# Fitting an antibody to a DUF302 protein

The surface this antibody covers combines a helix bearing charged and hydrophobic side chains, a short loop, a stretch of strand and part of another helix. It belongs to a DUF302 domain-containing protein from Bacillota.

Target sequence: MFDYTVTSQKSFQEAIDSLKEALISIKFGVLWELDVPGKLQEKGVQYKRNFRILEVCNPQKAKEALEADIRVGYFLPCKIVVYVKDDITQIGTIRPTTMIQMFNNTALHSFAHEVEQELIKAIDMAK

Starting antibody Fv, heavy and light variable domains: VH: EVQLVESGGGLVQPGGSLRLSCAASGFDVSDYPMHWVRQAPGKGLEWVASISPFFGTTSYADSVKGRFTISADTSKNTAYLQMNSLRAEDTAVYYCARDLVFGTYSYYWLEYWGQGTLVTVSS VL: DIQMTQSPSSLSASVGDRVTITCRASQSIKFALAWYQQKPGKAPKLLIYSSKHLESGVPSRFSGSRSGTDFTLTISSLQPEDFATYYCQQGYGGRITFGQGTKVEIK

Modelled complex:
Amino acid sequence: MFDYTVTSQKSFQEAIDSLKEALISIKFGVLWELDVPGKLQEKGVQYKRNFRILEVCNPQKAKEALEADIRVGYFLPCKIVVYVKDDITQIGTIRPTTMIQMFNNTALHSFAHEVEQELIKAIDMAK
Amino acid sequence: EVQLVESGGGLVQPGGSLRLSCAASGFDVSDYPMHWVRQAPGKGLEWVASISPFFGTTSYADSVKGRFTISADTSKNTAYLQMNSLRAEDTAVYYCARDLVFGTYSYYWLEYWGQGTLVTVSS
Amino acid sequence: DIQMTQSPSSLSASVGDRVTITCRASQSIKFALAWYQQKPGKAPKLLIYSSKHLESGVPSRFSGSRSGTDFTLTISSLQPEDFATYYCQQGYGGRITFGQGTKVEIK
């Protein structure tokens, strides 16, 4: 499965706040956040869909992954997105287990699974 | 095991300077915001300064802005508080603390604390 | 800066009592509130972060809640080791403010 995406009864901003709280509870940092429509409008491009990108990290896990295969840096940090589709809030991420298949490096499999479970846990807590 | 050990406190005359050190072990100071909090004798807790080394940002309480400088040296895994133009009201136990969350400057919780170092400013 | 109004400033209670301490923020801080315990001569200890999440190793008799800008620390059954001073702390927007503290004393 390419992604893990869930629906939420929360509003767009409530879902983002809940996601940040969930990430903090499992001690993941939010390194960077992009308000997509806000940024596009700043550049003179009209785009109205509520869409937020969060880059999230656990530094010890990032170090372990890079030491196992430096090319993991092409996908770090992990991203979680929140957007509204048909008036329903969505929270999702690409699965780390799918991303590491591109490397043909079996040393990454258990690590990718562990990270994926943590991201799923945070998303499930936030929905 | 996370540990924080403050040092550099002591007796200093008004107008003097001191540099406090917070030696960290069990984590890299570059990964987490670091904080200084002080407590005057018999009083409550007062935030002094914060540094988020990942973003390179600092913030200061108004009472110390312009006189105090927070910094971190990743090669020594140590945070510092440079205190200049000291006043009697700066007399306090100074605690260093590590934040709960990696890489943020938007939300702060002080998860680990040192035991504190006493600064006494008097003539 | 965001002001944190903590009440009461002190209270007396007996072992086994339910104790409630409140903290009000002067503006929204969302979930960015922590509770600390401090015993005389010791550093503060984190009890609760993000308004309601219990720090590892903290007894389950401690709990936190939020209603808007009003925050509550509850000790469900006070124990002898819980006699201490408690502080709330906001950490929203890269700045920190503490409440003035609540001293919990044996009755």

All structures and binding effects here are computed, and none comes from an experiment. Antibody residues carry H: or L: for the heavy or light chain and are numbered sequentially along each, while target residues have no prefix. Each step makes one or more swaps in the parent, the best design so far.

## Around P59 and E21

Problem 1. H:D31, in CDR-H1, only grazes P59. What does H:D31F do?

Solution. The variant is predicted to bind better and becomes the parent. The new ring rests on P59, while H:V101 gains contact with K27 and H:T104 forms a backbone hydrogen bond with V30. Proline's nonpolar ring probably suits an aromatic neighbor better than a carboxylate.

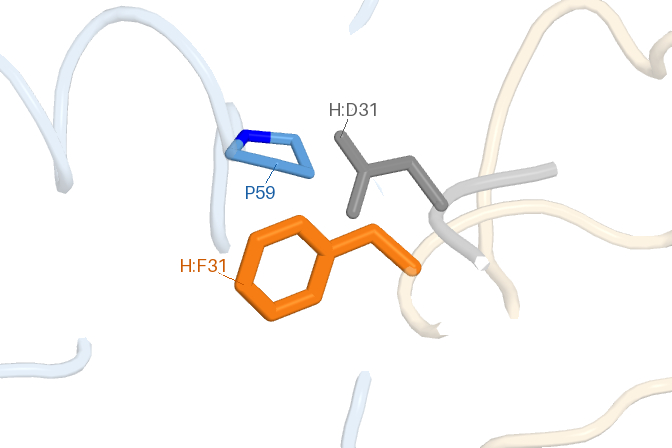
H:D31F beside P59, with the old side chain gray, the new one orange and target residues blue. The close-ups each come from a single predicted structure, whose polar contacts are dashed; the text goes by what most predictions agree on, which may be fewer bonds.

Problem 2. In CDR-L2, L:K52 hardly reaches E21. Does L:K52R, which keeps the charge, matter?

Solution. Predicted binding is improved, and the swap stays. Arginine forms a salt bridge with E21, plausibly because its longer side chain and broad charged tip span the gap.

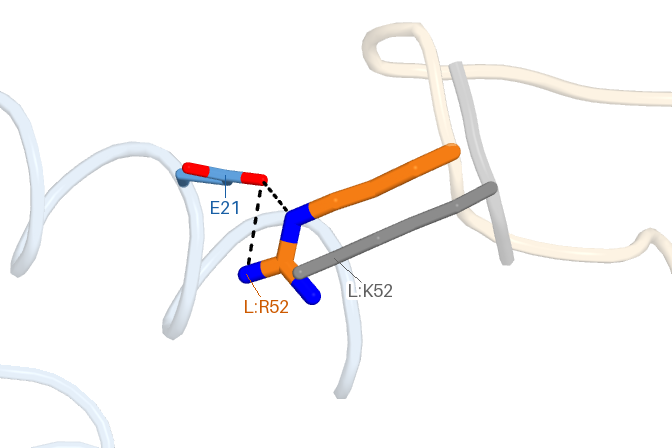
L:K52R with target residue E21.

## The strand and the helix face

Problem 3. H:F55 lies against L31, while H:T104 touches V30 and shares a backbone hydrogen bond with it. How does H:F55H/H:T104H fare?

Solution. It is predicted to bind worse, so the parent stands. H:H55 has no stable contact, and H:H104 merely brushes V30 and L31. H:Y105 gains contact with V30 and L:E55 a salt bridge to K27, but L:H53 stops packing against E21. Lost hydrophobic cover on the strand may be responsible, though neither swap can be blamed alone.

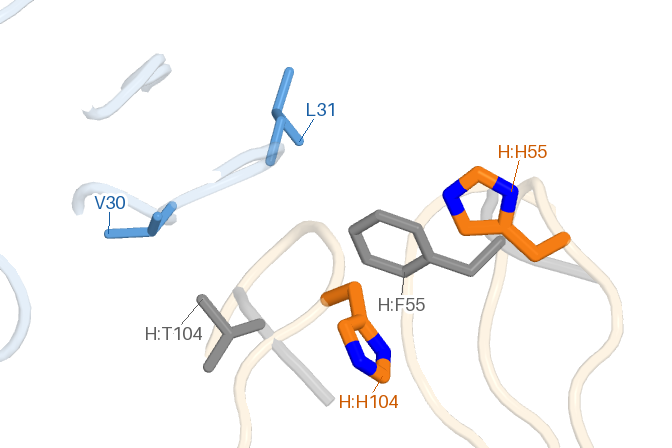
H:F55H/H:T104H near V30 and L31.

Problem 4. L:F31, in CDR-L1, spans D17, K20, E21 and I24 on the helix. What follows from L:F31L?

Solution. Predicted binding is sharply reduced, and the swap is dropped. Leucine retains only E21, and across the interface H:F55 and H:T104 lose their packing with L31 and V30. Hydrophobicity alone seems insufficient where a broad ring covers so much helix.

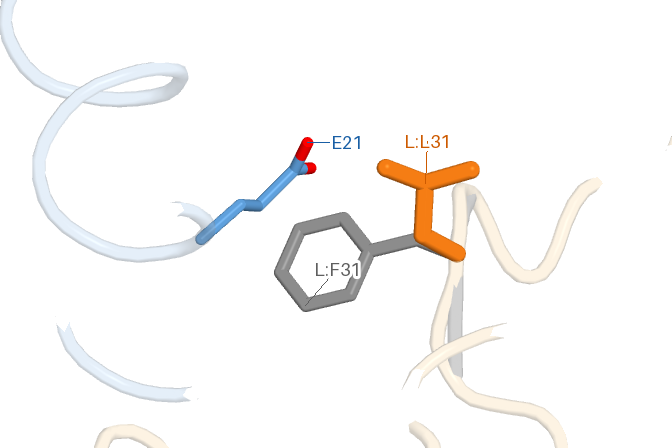
L:F31L near E21, with the old binder superimposed on the new pose.

Problem 5. Framework residue L:Y49 sits against I24 and S25. What happens when L:Y49F removes its hydroxyl?

Solution. Predicted binding is essentially unchanged, and the parent is kept. Phenylalanine holds both contacts, although H:T104 loses its packing with V30. The ring appears to do most of the work.

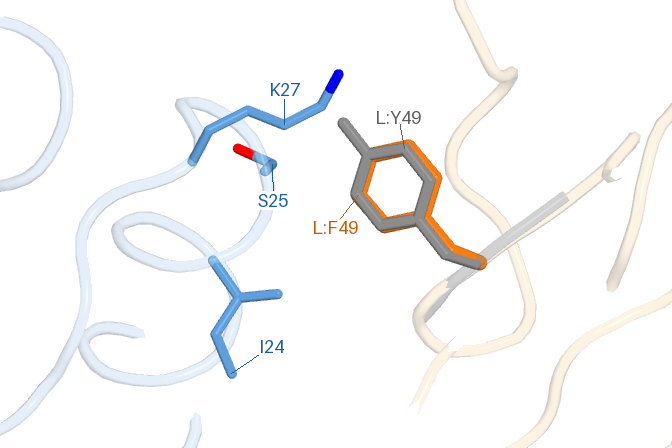
L:Y49F with I24, S25 and K27.

Problem 6. H:T104, in CDR-H3, meets V30 through packing and a backbone hydrogen bond. What is the effect of H:T104A?

Solution. The variant is predicted to bind about as well, and threonine stays. Alanine only skims V30, which suggests that threonine's contacts contribute little overall.

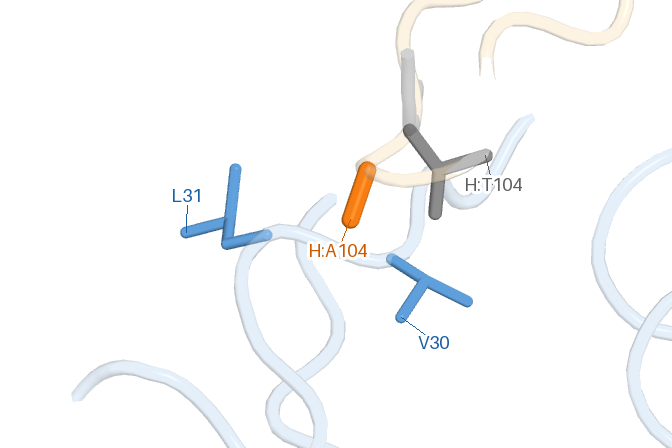
H:T104A beside V30 and L31.

## Charges along the helix

Problem 7. H:S106, also in CDR-H3, has no lasting target contact. How does H:S106E compare?

Solution. This swap is predicted to boost binding and is carried forward. Glutamate forms a salt bridge with K20 but also approaches the negatively charged E33. The attraction apparently outweighs the repulsion.

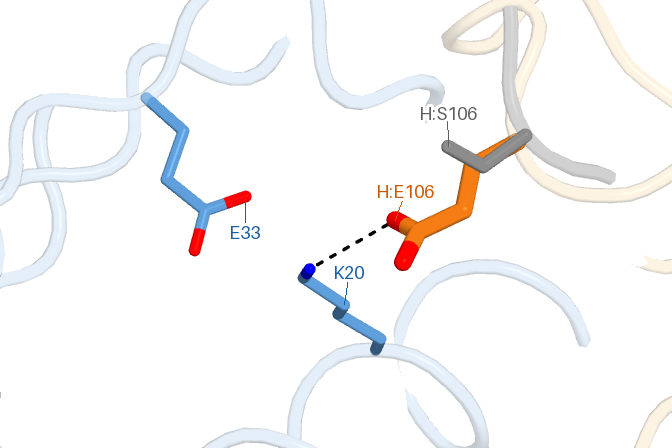
H:S106E with K20 and E33.

Problem 8. L:S50 lightly touches E21 and I24, and L:R52 pairs with E21. What comes of L:S50N/L:R52I?

Solution. Predicted binding is reduced, and both swaps are discarded. L:N50 hydrogen-bonds to the E21 backbone and meets I24, while L:Y49 and H:Y32 also gain contacts. However, L:I52 finds no steady partner, and L:H53 loses its hydrogen bond and packing with E21. Together with step 2, this suggests that the grip on E21 outweighs the additions, though the swaps are not tested separately.

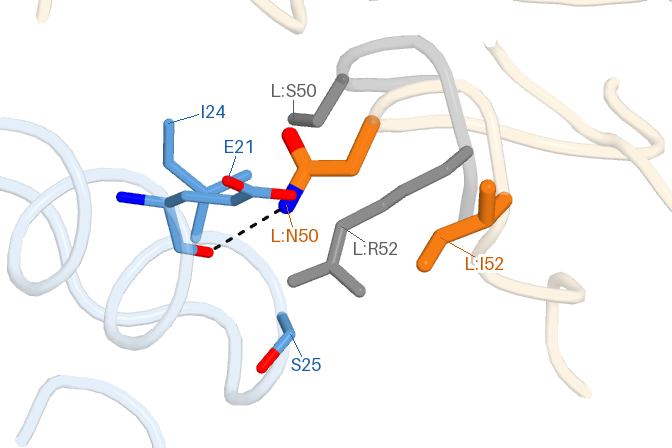
L:S50N/L:R52I near E21, I24 and S25.

## The heavy-chain loops

Problem 9. In CDR-H3, H:F102 contacts L31 and P59, and H:Y107 contacts I24. What does H:F102A/H:Y107F do?

Solution. The pair is predicted to bind better and becomes the parent. H:A102 gives up L31 but keeps P59, H:F107 lies against both K20 and I24, and H:F31 gains K63. Less bulk at H:102 may let the loop settle, or a less polar ring at H:107 may suit the helix. Either or both could explain the gain.

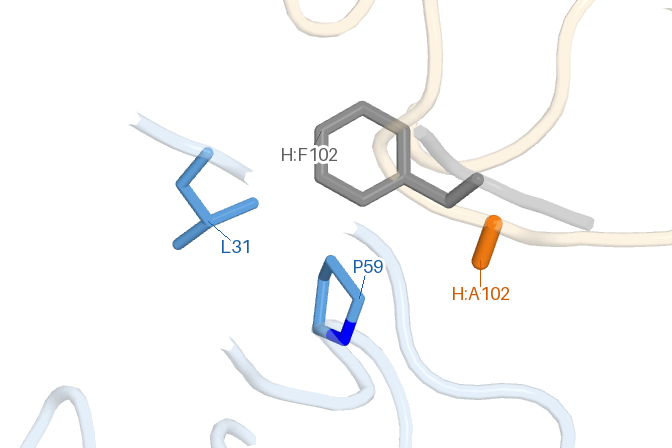
H:F102A with L31 and P59.

Problem 10. H:F31 now covers P59, Q60 and K63, while H:F107 covers K20 and I24. How does H:F31T/H:F107R fare?

Solution. It is predicted to bind far worse and is set aside. The complex cannot be modelled reliably, so there are no new contacts to read. Removing both rings probably costs packing, and arginine might repel K20, but their shares are unknown.

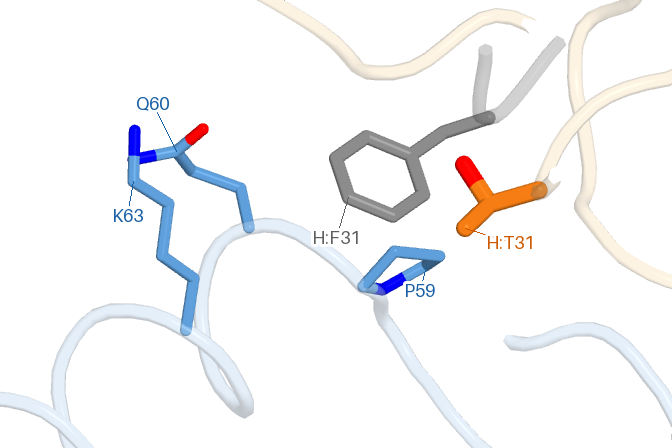
H:F31T with P59, Q60 and K63.

Problem 11. In the current parent, H:T104 no longer holds a consistent target contact. What results from H:T104D?

Solution. Predicted binding is improved, and the swap is kept. Aspartate nestles against G29 and hydrogen-bonds to the V30 backbone. Its neighbor H:Y105 gains packing and a backbone hydrogen bond with V30, plus a hydrogen bond to E33. A short hydrogen-bond acceptor seems to align this part of the loop with the strand.

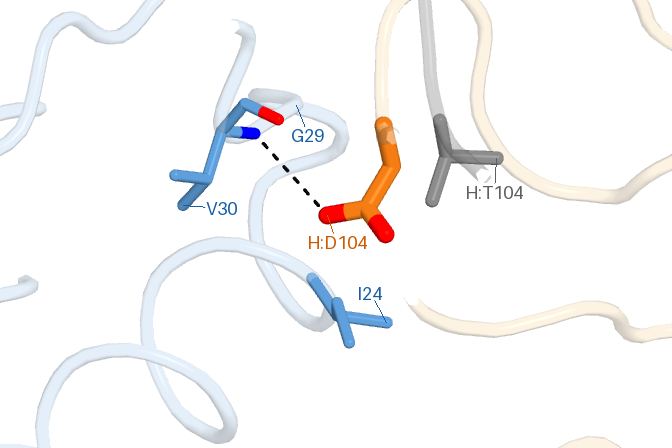
H:T104D near I24, G29 and V30.

Problem 12. H:D104 engages G29 and the V30 backbone. What happens when H:D104E lengthens it by a methylene?

Solution. The swap is predicted to diminish binding, so aspartate remains. Glutamate makes only glancing contact with G29 and V30, and H:Y105 loses its hold on V30 and E33. Since the charge is the same, geometry is the likely cause.

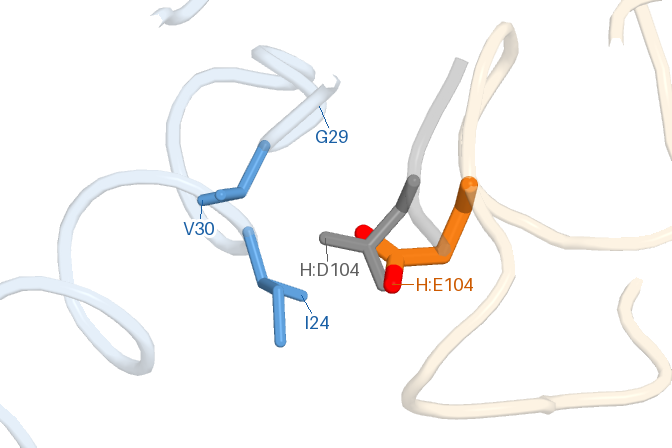
H:D104E near I24, G29 and V30.

Problem 13. H:E111, in CDR-H3, forms a salt bridge with K27 in the starting design but scarcely touches it in the parent. What does H:E111K do?

Solution. Predicted binding is greatly reduced, and the parent stands. Lysine has no stable target contact. H:D104 loses its packing with G29 and H:Y105 its backbone bond to V30, although L:K30 is no longer near the like-charged K20. Reversing the charge may repel K27 or reshape the loop, so a faint contact need not mark a freely changeable position.

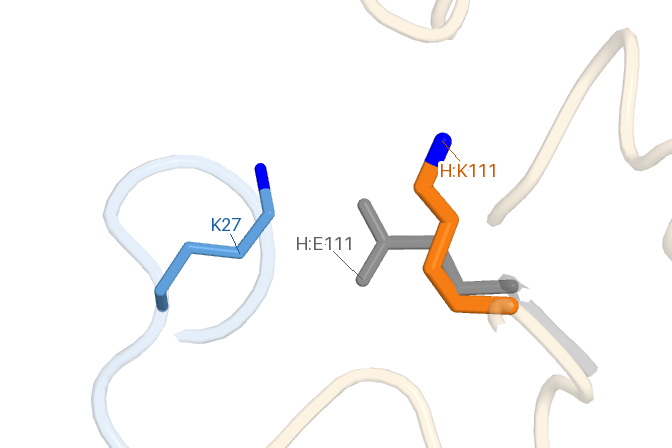
H:E111K with target residue K27.

Problem 14. H:A102 rests against P59. How does H:A102I compare?

Solution. It is predicted to bind worse, and alanine is retained. Isoleucine still meets P59, so the contacts do not explain the result. A preference for a small residue would fit both this and step 9.

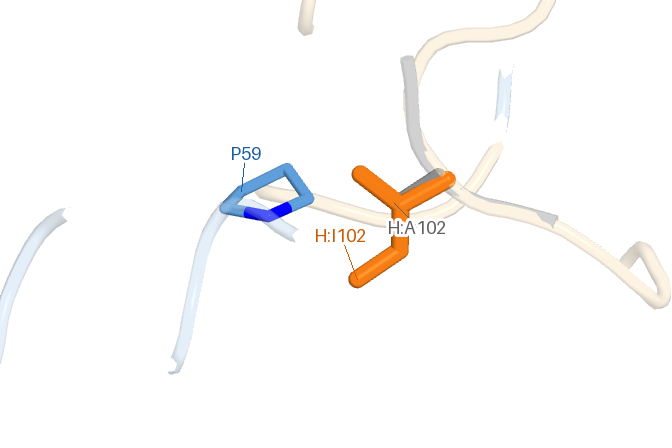
H:A102I beside P59.

## The whole interface

The best design overall comes from step 11 and carries H:D31F/H:F102A/H:T104D/H:S106E/H:Y107F/L:K52R. It is predicted to bind far better than the start, with a confidently modelled interface.

Final sequence: VH: EVQLVESGGGLVQPGGSLRLSCAASGFDVSFYPMHWVRQAPGKGLEWVASISPFFGTTSYADSVKGRFTISADTSKNTAYLQMNSLRAEDTAVYYCARDLVAGDYEFYWLEYWGQGTLVTVSS VL: DIQMTQSPSSLSASVGDRVTITCRASQSIKFALAWYQQKPGKAPKLLIYSSRHLESGVPSRFSGSRSGTDFTLTISSLQPEDFATYYCQQGYGGRITFGQGTKVEIK

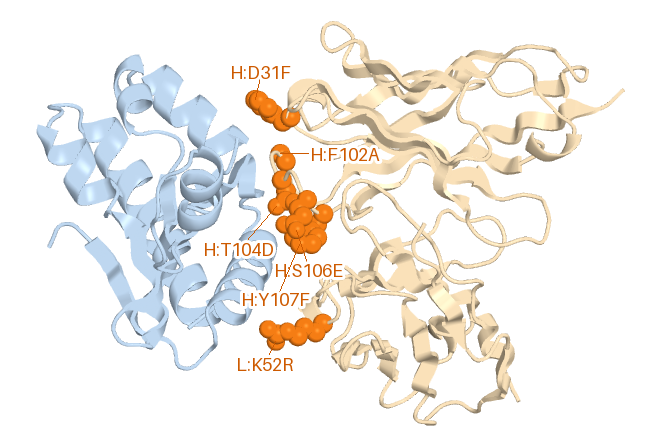
The final complex, with the target pale blue, the binder pale orange and side chains that differ from the start as orange spheres.

The predictions favor aromatic rings at L:31 and H:107 over the helix around K20 and I24, and at H:31 over P59. Tyrosine and phenylalanine serve about equally at L:49, while H:F54 and H:F55 cover L31 on the target. Around this packing, they favor complementary charges, with arginine at L:52 for E21 and glutamate at H:106 for K20. Within CDR-H3, they prefer alanine at H:102 and aspartate at H:104, which joins H:Y105 in bonding to the strand's backbone.

They argue against leucine at L:31, isoleucine at H:102, glutamate at H:104 and lysine at H:111. Paired swaps that trade interface phenylalanines for polar residues, or give up the salt bridge to E21, are also disfavored.